Fitting a nanobody to a HotDog domain

The target, a HotDog ACOT-type domain-containing protein from Bifidobacterium, offers a chemically mixed site. Its strands, helices and loops set greasy side chains beside hydroxyls and charges, so a binder must cover the greasy parts without stranding polar groups away from water.

Target sequence, possibly one domain of the protein: MTESIYKVHIGDFFVEPRMLNHLRITHGGAMIRECDSALGLLAEKYVNGRVLTVSIRDFSFKQRTHVGDRIDFEVTMIATSTHTMTFYVNVLMLGFGRQPVTVGEGVFVFIAVDENFNPSPVPALEVHSSDQEKFIRAVRKRYGLSLDDVAAA

Starting nanobody: QVQLQESGGGLEQAGDSLRLSCAASGLTDSVVLEGWFRQAPGKEREFVAYISLSFDRPYYTNSVKGRFTISRDNAKNTVYLQMNSLKPEDTAVYYCARLELYLRGGVYEPIYYWGQGTQVTVSS

Predicted complex (target, then binder):
């Protein structure tokens, strides 16, 4: 029933002029907004319901991006609670004939809610491979999250 | 401790306007949502409007779309609900609400905080 969310790609767009800051490089807030929108749709699908962004933690950008750069968001669900989902995001810049380059990363937390904005259930994270397990453990350790209950099913 | 204080309620005629305020104290950085709920006599509390702290994006229940506007003054840590074109069915106690998450035991847990409510009455 529950799909594995491990290195799923949810972006694929070109940086547009409206995303630039006054120095004509991509505004960090604009990138975060694009990621939140795309990730929100993924989270809504996962819970089959309404979600809200709770927190965006430790989002950092490692390289500048400019108009015409092709951006992709690679996401992994790294934790769930009864009502929340925690995603790790790797922001990739795609090059023609080149390997993707990480230009940023961060963590998003979403909460599932019903029509009255009360917390609603979230399907528990399922780990389906040792590669996924190792990745989740490494990321959780980096962000100070619990390492309990990561083992593959 | 988070405390929420509503103000601005009152008695109005249909078609009039009213602005509610919600001042918050004891803030944390974990706020998900600030907004307004209402409860009419004999009915369940219902969602009216909220605004996401992360993106200042408002959401409204269908019956108030186009008439009510939620906004936030970050400097004053205050959320406003501008209620235009009031109708008798808007009569209710209006509650300010804040949803926060705590990181506890390595997982995020939600908590709602509520104000004490302010009465809005709209006569026909």
């Amino acid at each position: 029933m529950t799909e594995s969310i491990y290195k799923v790609h949810i972006g694929d767009f070109f940086v547009e002029p409206r995303m630039l800051n006054h120095l004509r490089i991509t505004h960090g807030g604009a990138m975060i907004r694009e990621c939140d929108s795309a990730l929100g749709l993924l989270a809504e699908k996962y819970v089959n319901g309404r979600v809200l962004t709770v927190s965006i933690r430790d989002f950092s950008f490692k390289q500048r991006t400019h108009v015409g750069d092709r951006i992709d968001f690679e996401v992994t669900m790294i934790a769930t609670s009864t009502h929340t989902m925690t995603f790790y995001v790797n922001v990739l810049m795609l090059g023609f004939g080149r390997q993707p380059v990480t230009v940023g990363e961060g963590v998003f937390v979403f909460i599932a809610v019903d029509e009255n904005f009360n917390p609603s259930p979230v399907p528990a994270l399922e780990v389906h491979s040792s590669d996924q397990e190792k990745f989740i453990r490494a990321v959780r350790k980096r962000y100070g999250l619990s390492l309990d209950d990561v083992a593959a099913a | 401790q988070v405390q929420l204080q509503e103000s601005g309620g009152g008695l109005e005629q249909a078609g009039d306007s009213l602005r509610l305020s919600c001042a918050a104290s004891g803030l944390t950085d974990s706020v998900v949502l600030e907004g307004w709920f209402r409860q009419a006599p004999g009915k369940e509390r219902e969602f009216v409007a909220y605004i996401s702290l992360s993106f200042d994006r408002p959401y409204y229940t269908n019956s108030v779309k186009g008439r009510f506007t939620i906004s936030r003054d970050n400097a004053k840590n205050t959320v406003y609900l501008q209620m235009n074109s009031l109708k008798p069915e808007d009569t209710a106690v209006y509650y300010c609400a804040r949803l926060e998450l705590y990181l506890r035991g390595g997982v995020y847990e939600p908590i709602y905080y509520w104000g004490q409510g302010t009465q809005v009455t709209v006569s026909s």

All structures and outcomes here are computed by modelling each mutant's interface, and none is measured. Numbering runs sequentially along each chain, not by an antibody scheme. Every swap is made in the binder and compared with the working design, the best one so far.

Problem: Is F55→N, in CDR2, an upgrade over the working design for binding?

Solution: No, it's a predicted downgrade. The binder's F55 rests against the target's I32, R33, D36, T53 and I56, where a helix meets a strand. With asparagine, the complex cannot be modelled reliably. A small polar amide probably cannot cover the surface that the ring does.

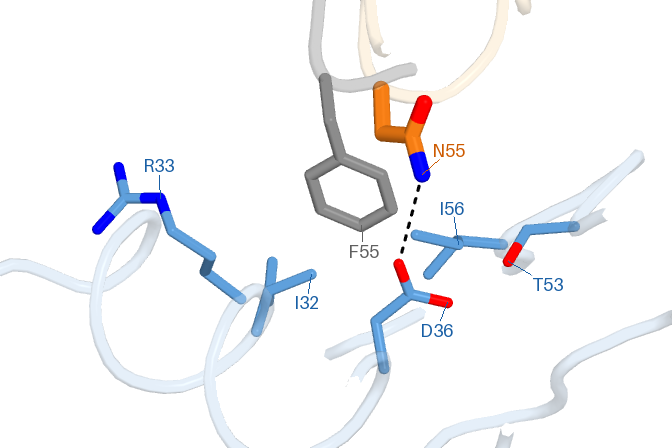
F55→N near target I32, R33, D36, T53 and I56, with the old side chain gray, the new one orange and target residues blue. These views use one predicted model apiece and draw its polar contacts as dashes; some don't hold up in repeat predictions, and the text doesn't count them.

Problem: Does binding get worse or better with L101→D, in CDR3?

Solution: Far worse, by the prediction. The binder's L101 lies on the target's V54 and V109, and the mutant has no trustworthy placement. Valines offer a carboxylate nothing in return for the water it sheds, which may explain the loss.

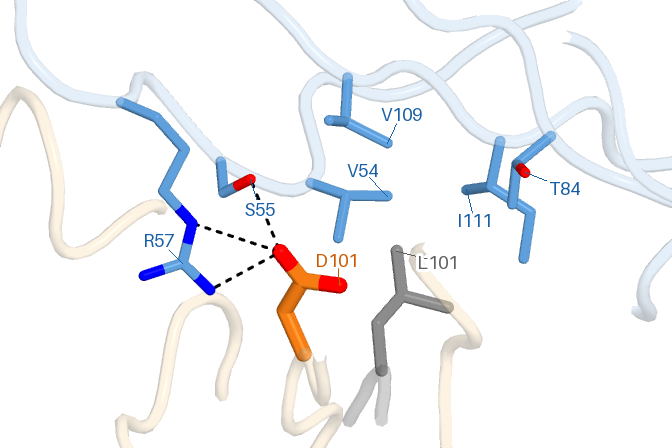
L101→D near target V54, S55, R57, T84, V109 and I111.

Problem: If we swap in E109→H, in CDR3, does the binder hold the target any differently?

Solution: Yes, it is predicted to lose hold. The binder's E109 only grazes the target's S81, yet histidine leaves the docking uncertain. The swap removes a negative charge, but so faint a contact does not explain the result.

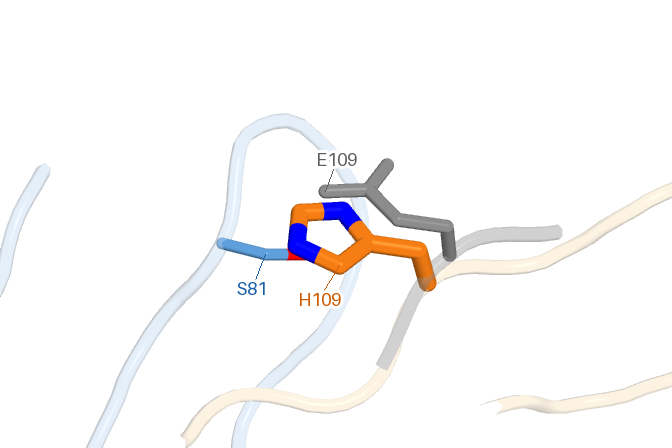
E109→H beside target S81.

Problem: Does binding survive Y108→M, in CDR3, intact?

Solution: No, it is expected to weaken. The binder's Y108 hydrogen-bonds to the target's R57, leans on target V109, and makes backbone hydrogen bonds with target S81 and T84. The methionine mutant yields no dependable model. Its flexible side chain lacks both ring and hydroxyl, and either could matter.

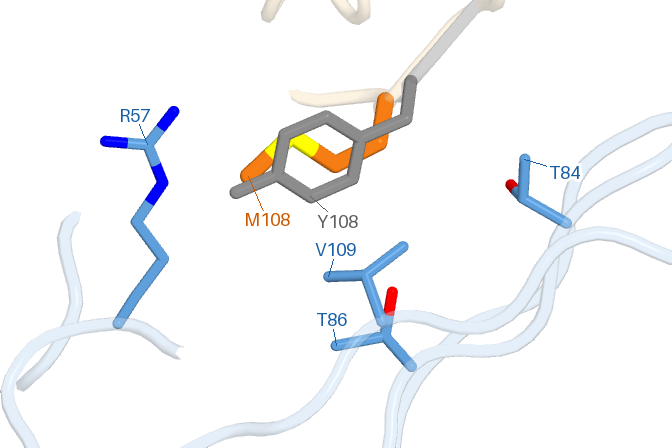
Y108→M near target R57, T84, T86 and V109.

Problem: Could G106→T, in CDR3, cost the binder some of its grip?

Solution: Yes, the predicted grip loosens. The binder's G106 just brushes the target's L145 and S146, and with threonine the binder's position is unclear. Threonine branches close to the backbone and may restrict a loop shape that glycine allows.

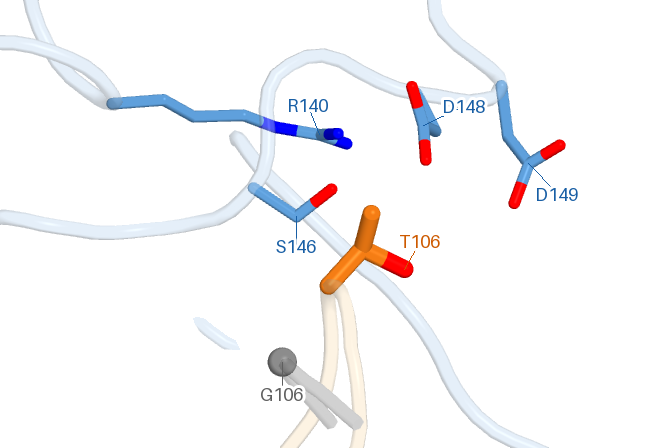
G106→T near target R140, S146, D148 and D149.

Problem: If F55→D went into the binder, would the complex be more or less stable?

Solution: Less stable, as modelled. No reliable arrangement replaces the ring's contacts with the target's I32, R33, D36, T53 and I56. Aspartate could in principle pair with target R33, but target D36 is nearby to repel it. Since neutral asparagine also fares worse, lost nonpolar bulk is the simpler inference.

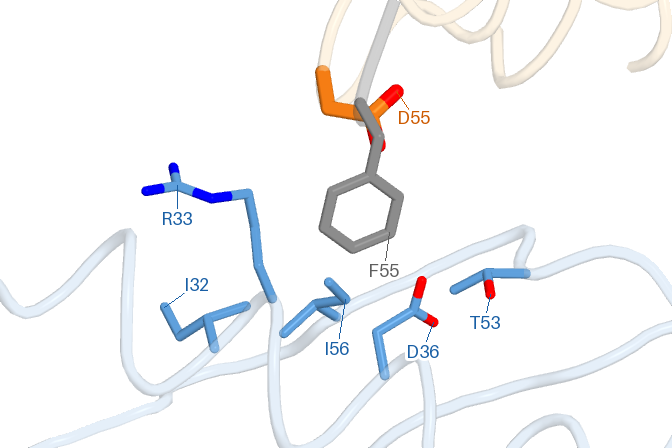
F55→D near target I32, R33, D36, T53 and I56.

Problem: Is Y108→T an upgrade for binding?

Solution: No, the prediction is a downgrade, with no settled binding geometry. Threonine keeps a hydroxyl but holds it close to the backbone. It is probably too short to reach the target's R57 or cover target V109 as tyrosine does.

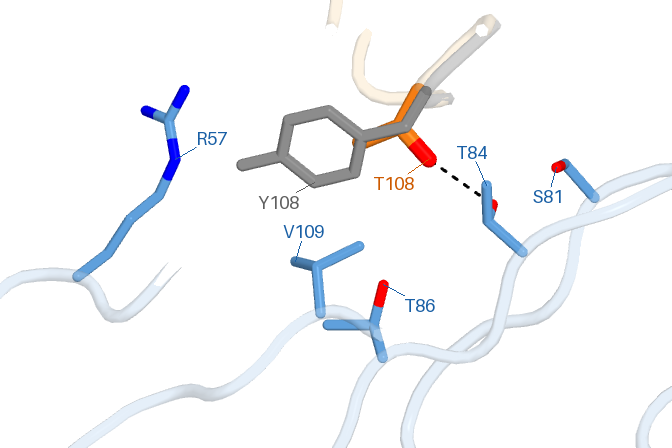
Y108→T near target R57, S81, T84, T86 and V109.

Problem: Does binding get worse or better with L99→F, in CDR3?

Solution: Most likely neither, as computed. The binder's L99 sits against the target's I111, whereas phenylalanine only skims target V54. Binder Y108 gains contact with target T86, and binder P110 with target T84. However, Y108 loses its hydrogen bond to target R57, and binder Y112 loses its bond to the backbone of target F117. The gains and losses appear to cancel, and L99 stays.

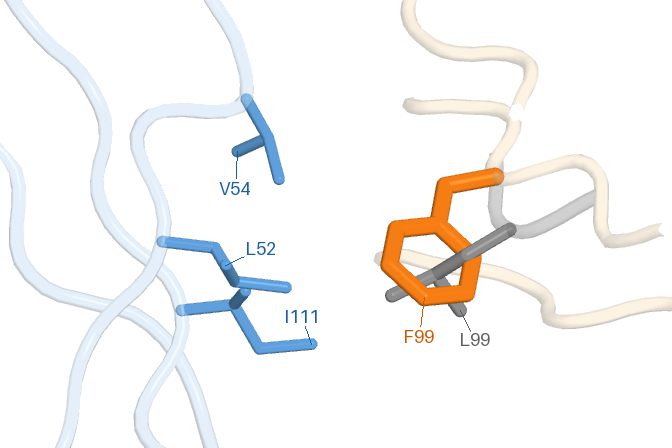
L99→F near target L52, V54 and I111.

Problem: If we swap in G106→Y, does the binder hold on any differently?

Solution: Not really; the predicted hold is about the same. Where glycine hardly meets the target, tyrosine lies against target A79, R140 and L145. Binder L103 also reaches target L145, and binder V107 meets target S81. There is evidently room for a ring, so threonine's trouble is unlikely to be size alone. The added contact brings no clear benefit, and G106 stays.

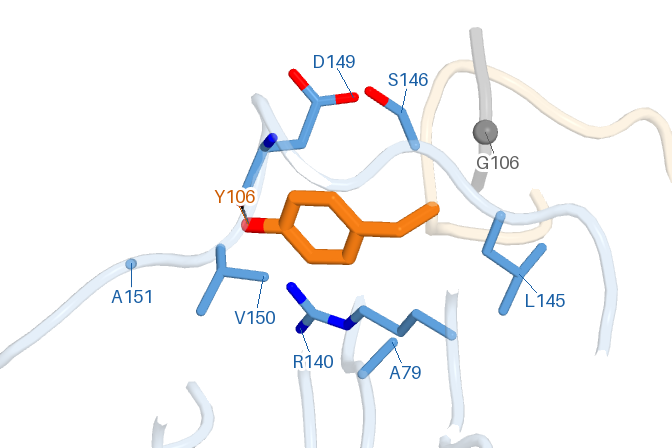
G106→Y near target A79, R140, L145, S146, D149, V150 and A151.

Problem: Does binding survive S54→I, in CDR2, intact?

Solution: Yes, and it is predicted to improve. The binder's S54 scarcely reaches the target's V54, while isoleucine settles along target T53, V54, S55 and I56. Binder V107 also gains contact with target S81. A branched hydrocarbon plausibly covers this strand better than a small hydroxyl can, extending the nonpolar patch beside binder F55. The working design now carries I54.

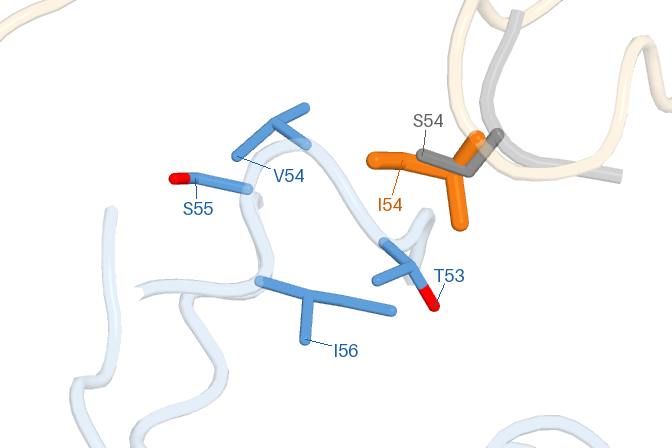
S54→I near target T53, V54, S55 and I56.

Problem: Could L101→Y cost the binder some of its grip?

Solution: Yes, the predicted grip loosens greatly. Leucine nestles against the target's valines around V54, while tyrosine leaves no credible model of the complex. With both a small charged residue and a large aromatic faring badly, this spot seems to need a nonpolar side chain of about leucine's size.

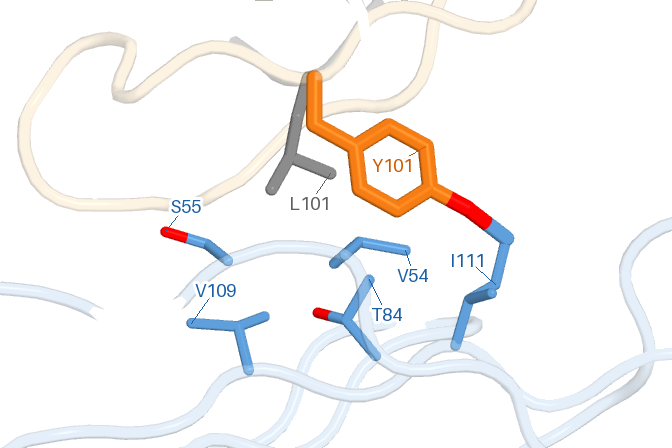
L101→Y near target V54, S55, T84, V109 and I111.

Problem: If P110→R went into CDR3, would the complex be more or less stable?

Solution: Much less stable, the prediction says. The binder's P110 fits against the target's H83 and I111, and the arginine mutant cannot be placed with confidence. Proline supplies a compact nonpolar ring and stiffens the loop. Arginine probably forfeits both advantages while bringing a long, charged side chain toward target I111.

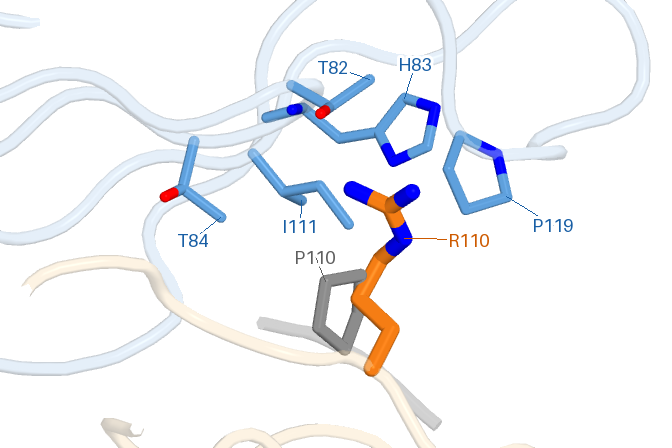
P110→R, laid onto the earlier design's pose, near target T82, H83, T84, I111 and P119.

Problem: Is G105→S, in CDR3, an upgrade for binding?

Solution: Yes, it's a predicted upgrade. Glycine and serine alike make only glancing contact with the target's S146, but binder Y108 now reaches target L145. Serine may steady the loop in a useful shape, though its own contacts don't explain the gain. S105 joins I54 in the working design.

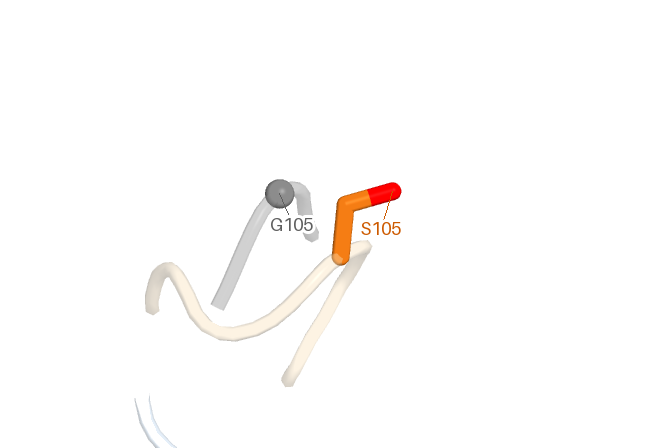
G105→S, with no target residue close enough to be drawn.

Problem: Does binding get worse or better with Y108→F?

Solution: Worse, most likely, going by the model. The ring still touches the target's V109 and L145, and the backbone bond with target S81 remains. Without the hydroxyl, it merely rests against target R57 instead of hydrogen-bonding, and contact with target T84 goes.

Elsewhere, binder L101 gains contact with target V109, but the binder's own R57 loses its salt bridge to target D36, and binder Y59 leaves target L52 and F117. Since only a hydroxyl is removed, that group appears to help seat the wider interface.

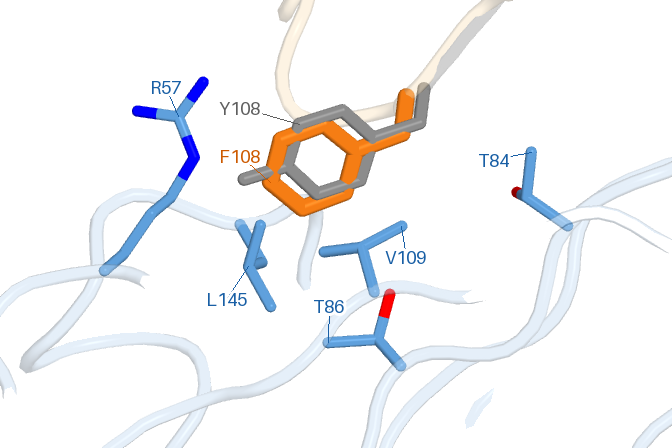
Y108→F near target R57, T84, T86, V109 and L145.

Problem: If we swap in Y112→Q, in CDR3, does the binder hold on any differently?

Solution: Yes, it is predicted to hold on better. The binder's Y112 hydrogen-bonds to the backbone of target F117 and touches target P119. Glutamine gives up that bond but keeps the P119 contact, while binder L99 gains contact with target I111 and binder P110 with target H83. The slimmer side chain may let the loop sit closer, outweighing the lost bond. Q112 enters the working design.

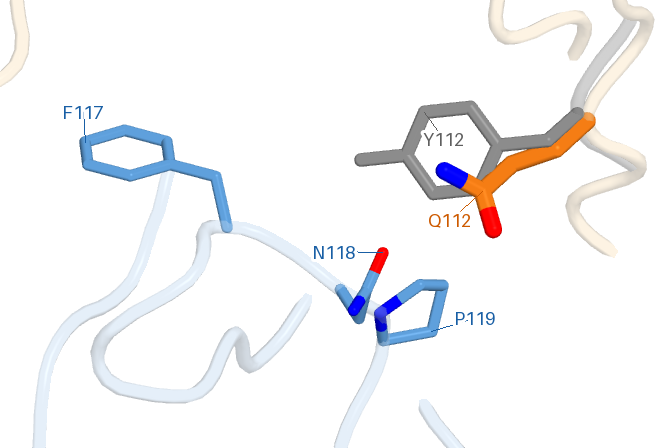
Y112→Q near target F117, N118 and P119.

Problem: Does binding survive V107→I, in CDR3, intact?

Solution: Yes, it is computed to be about unchanged. Either side chain only brushes the target's S81 and S146, so the extra carbon seems to find nothing useful to cover. V107 stays.

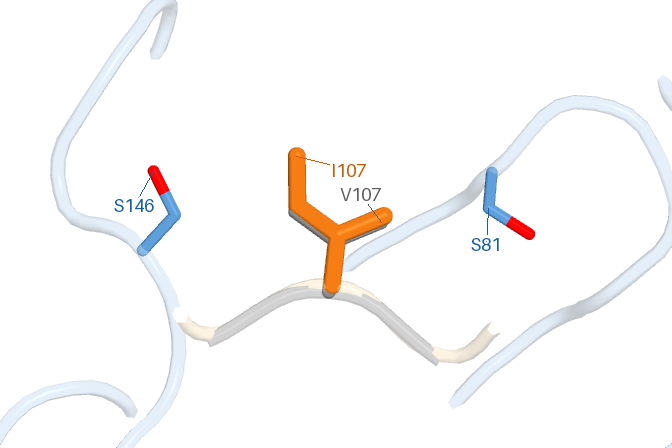
V107→I near target S81 and S146.

Problem: Could Y108→L cost the binder some of its grip?

Solution: Yes, the modelled grip loosens. Leucine still touches the target's V109 and makes backbone hydrogen bonds with target S81 and T84, but it loses the bond to target R57 and the packing against target T84 and L145. Added contacts from binder I54 to target S55 and I56, and from binder P110 to target P119, do not compensate. Methionine, threonine, phenylalanine and leucine all fall short, suggesting that this position needs a hydroxyl held at a ring's reach.

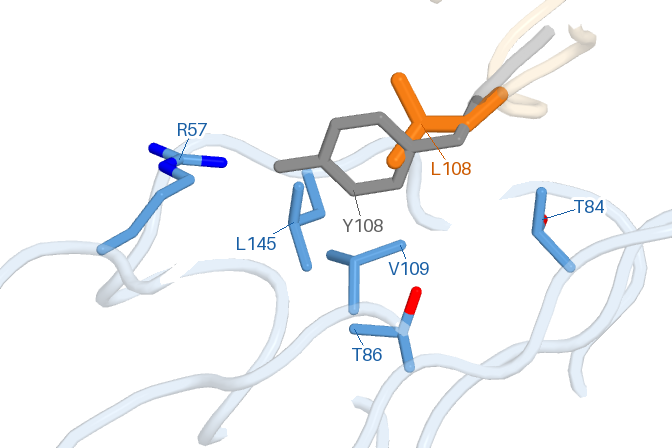
Y108→L near target R57, T84, T86, V109 and L145.

The best design overall carries S54→I, G105→S and Y112→Q. It is predicted to bind far better than the start, with a confidently modelled interface.

Final nanobody: QVQLQESGGGLEQAGDSLRLSCAASGLTDSVVLEGWFRQAPGKEREFVAYISLIFDRPYYTNSVKGRFTISRDNAKNTVYLQMNSLKPEDTAVYYCARLELYLRSGVYEPIQYWGQGTQVTVSS

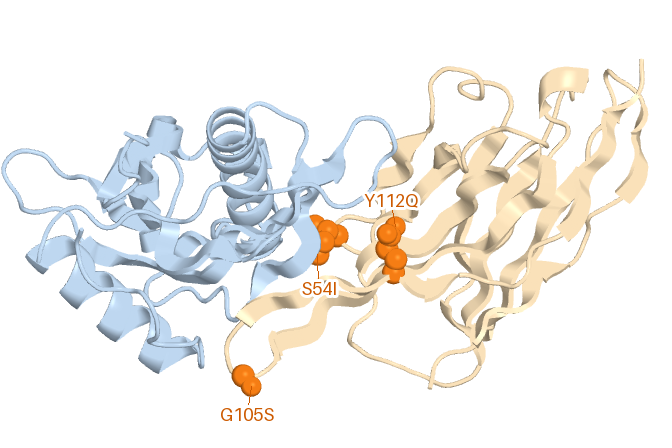
The whole final complex, with the target pale blue, the binder pale orange and side chains that differ from the start as orange spheres.

For this target, the predictions favor nonpolar cover along the strands, with a few well-placed polar links. In CDR2, they favor isoleucine at binder position 54 against target T53 and V54, and phenylalanine at 55 against target I32, R33, D36 and I56. In CDR3, they favor leucine at 101 on target V54, proline at 110 against target H83, T84 and I111, and tyrosine at 108, bonding to target R57 while covering target T84, V109 and L145. Serine at 105 and glutamine at 112 also help, perhaps by letting that loop settle.

The final model draws further support from binder F47, Y50 and Y59 around target F117, and from the salt bridge between binder R57 and target D36, though no swap tests these directly.

The predictions disfavor small polar residues at binder position 55, a charge or a large ring at 101, arginine at 110, threonine at 106, histidine at 109 and every replacement tried for Y108. Extra bulk at 99, tyrosine at 106 and isoleucine at 107 are tolerated but bring no predicted gain.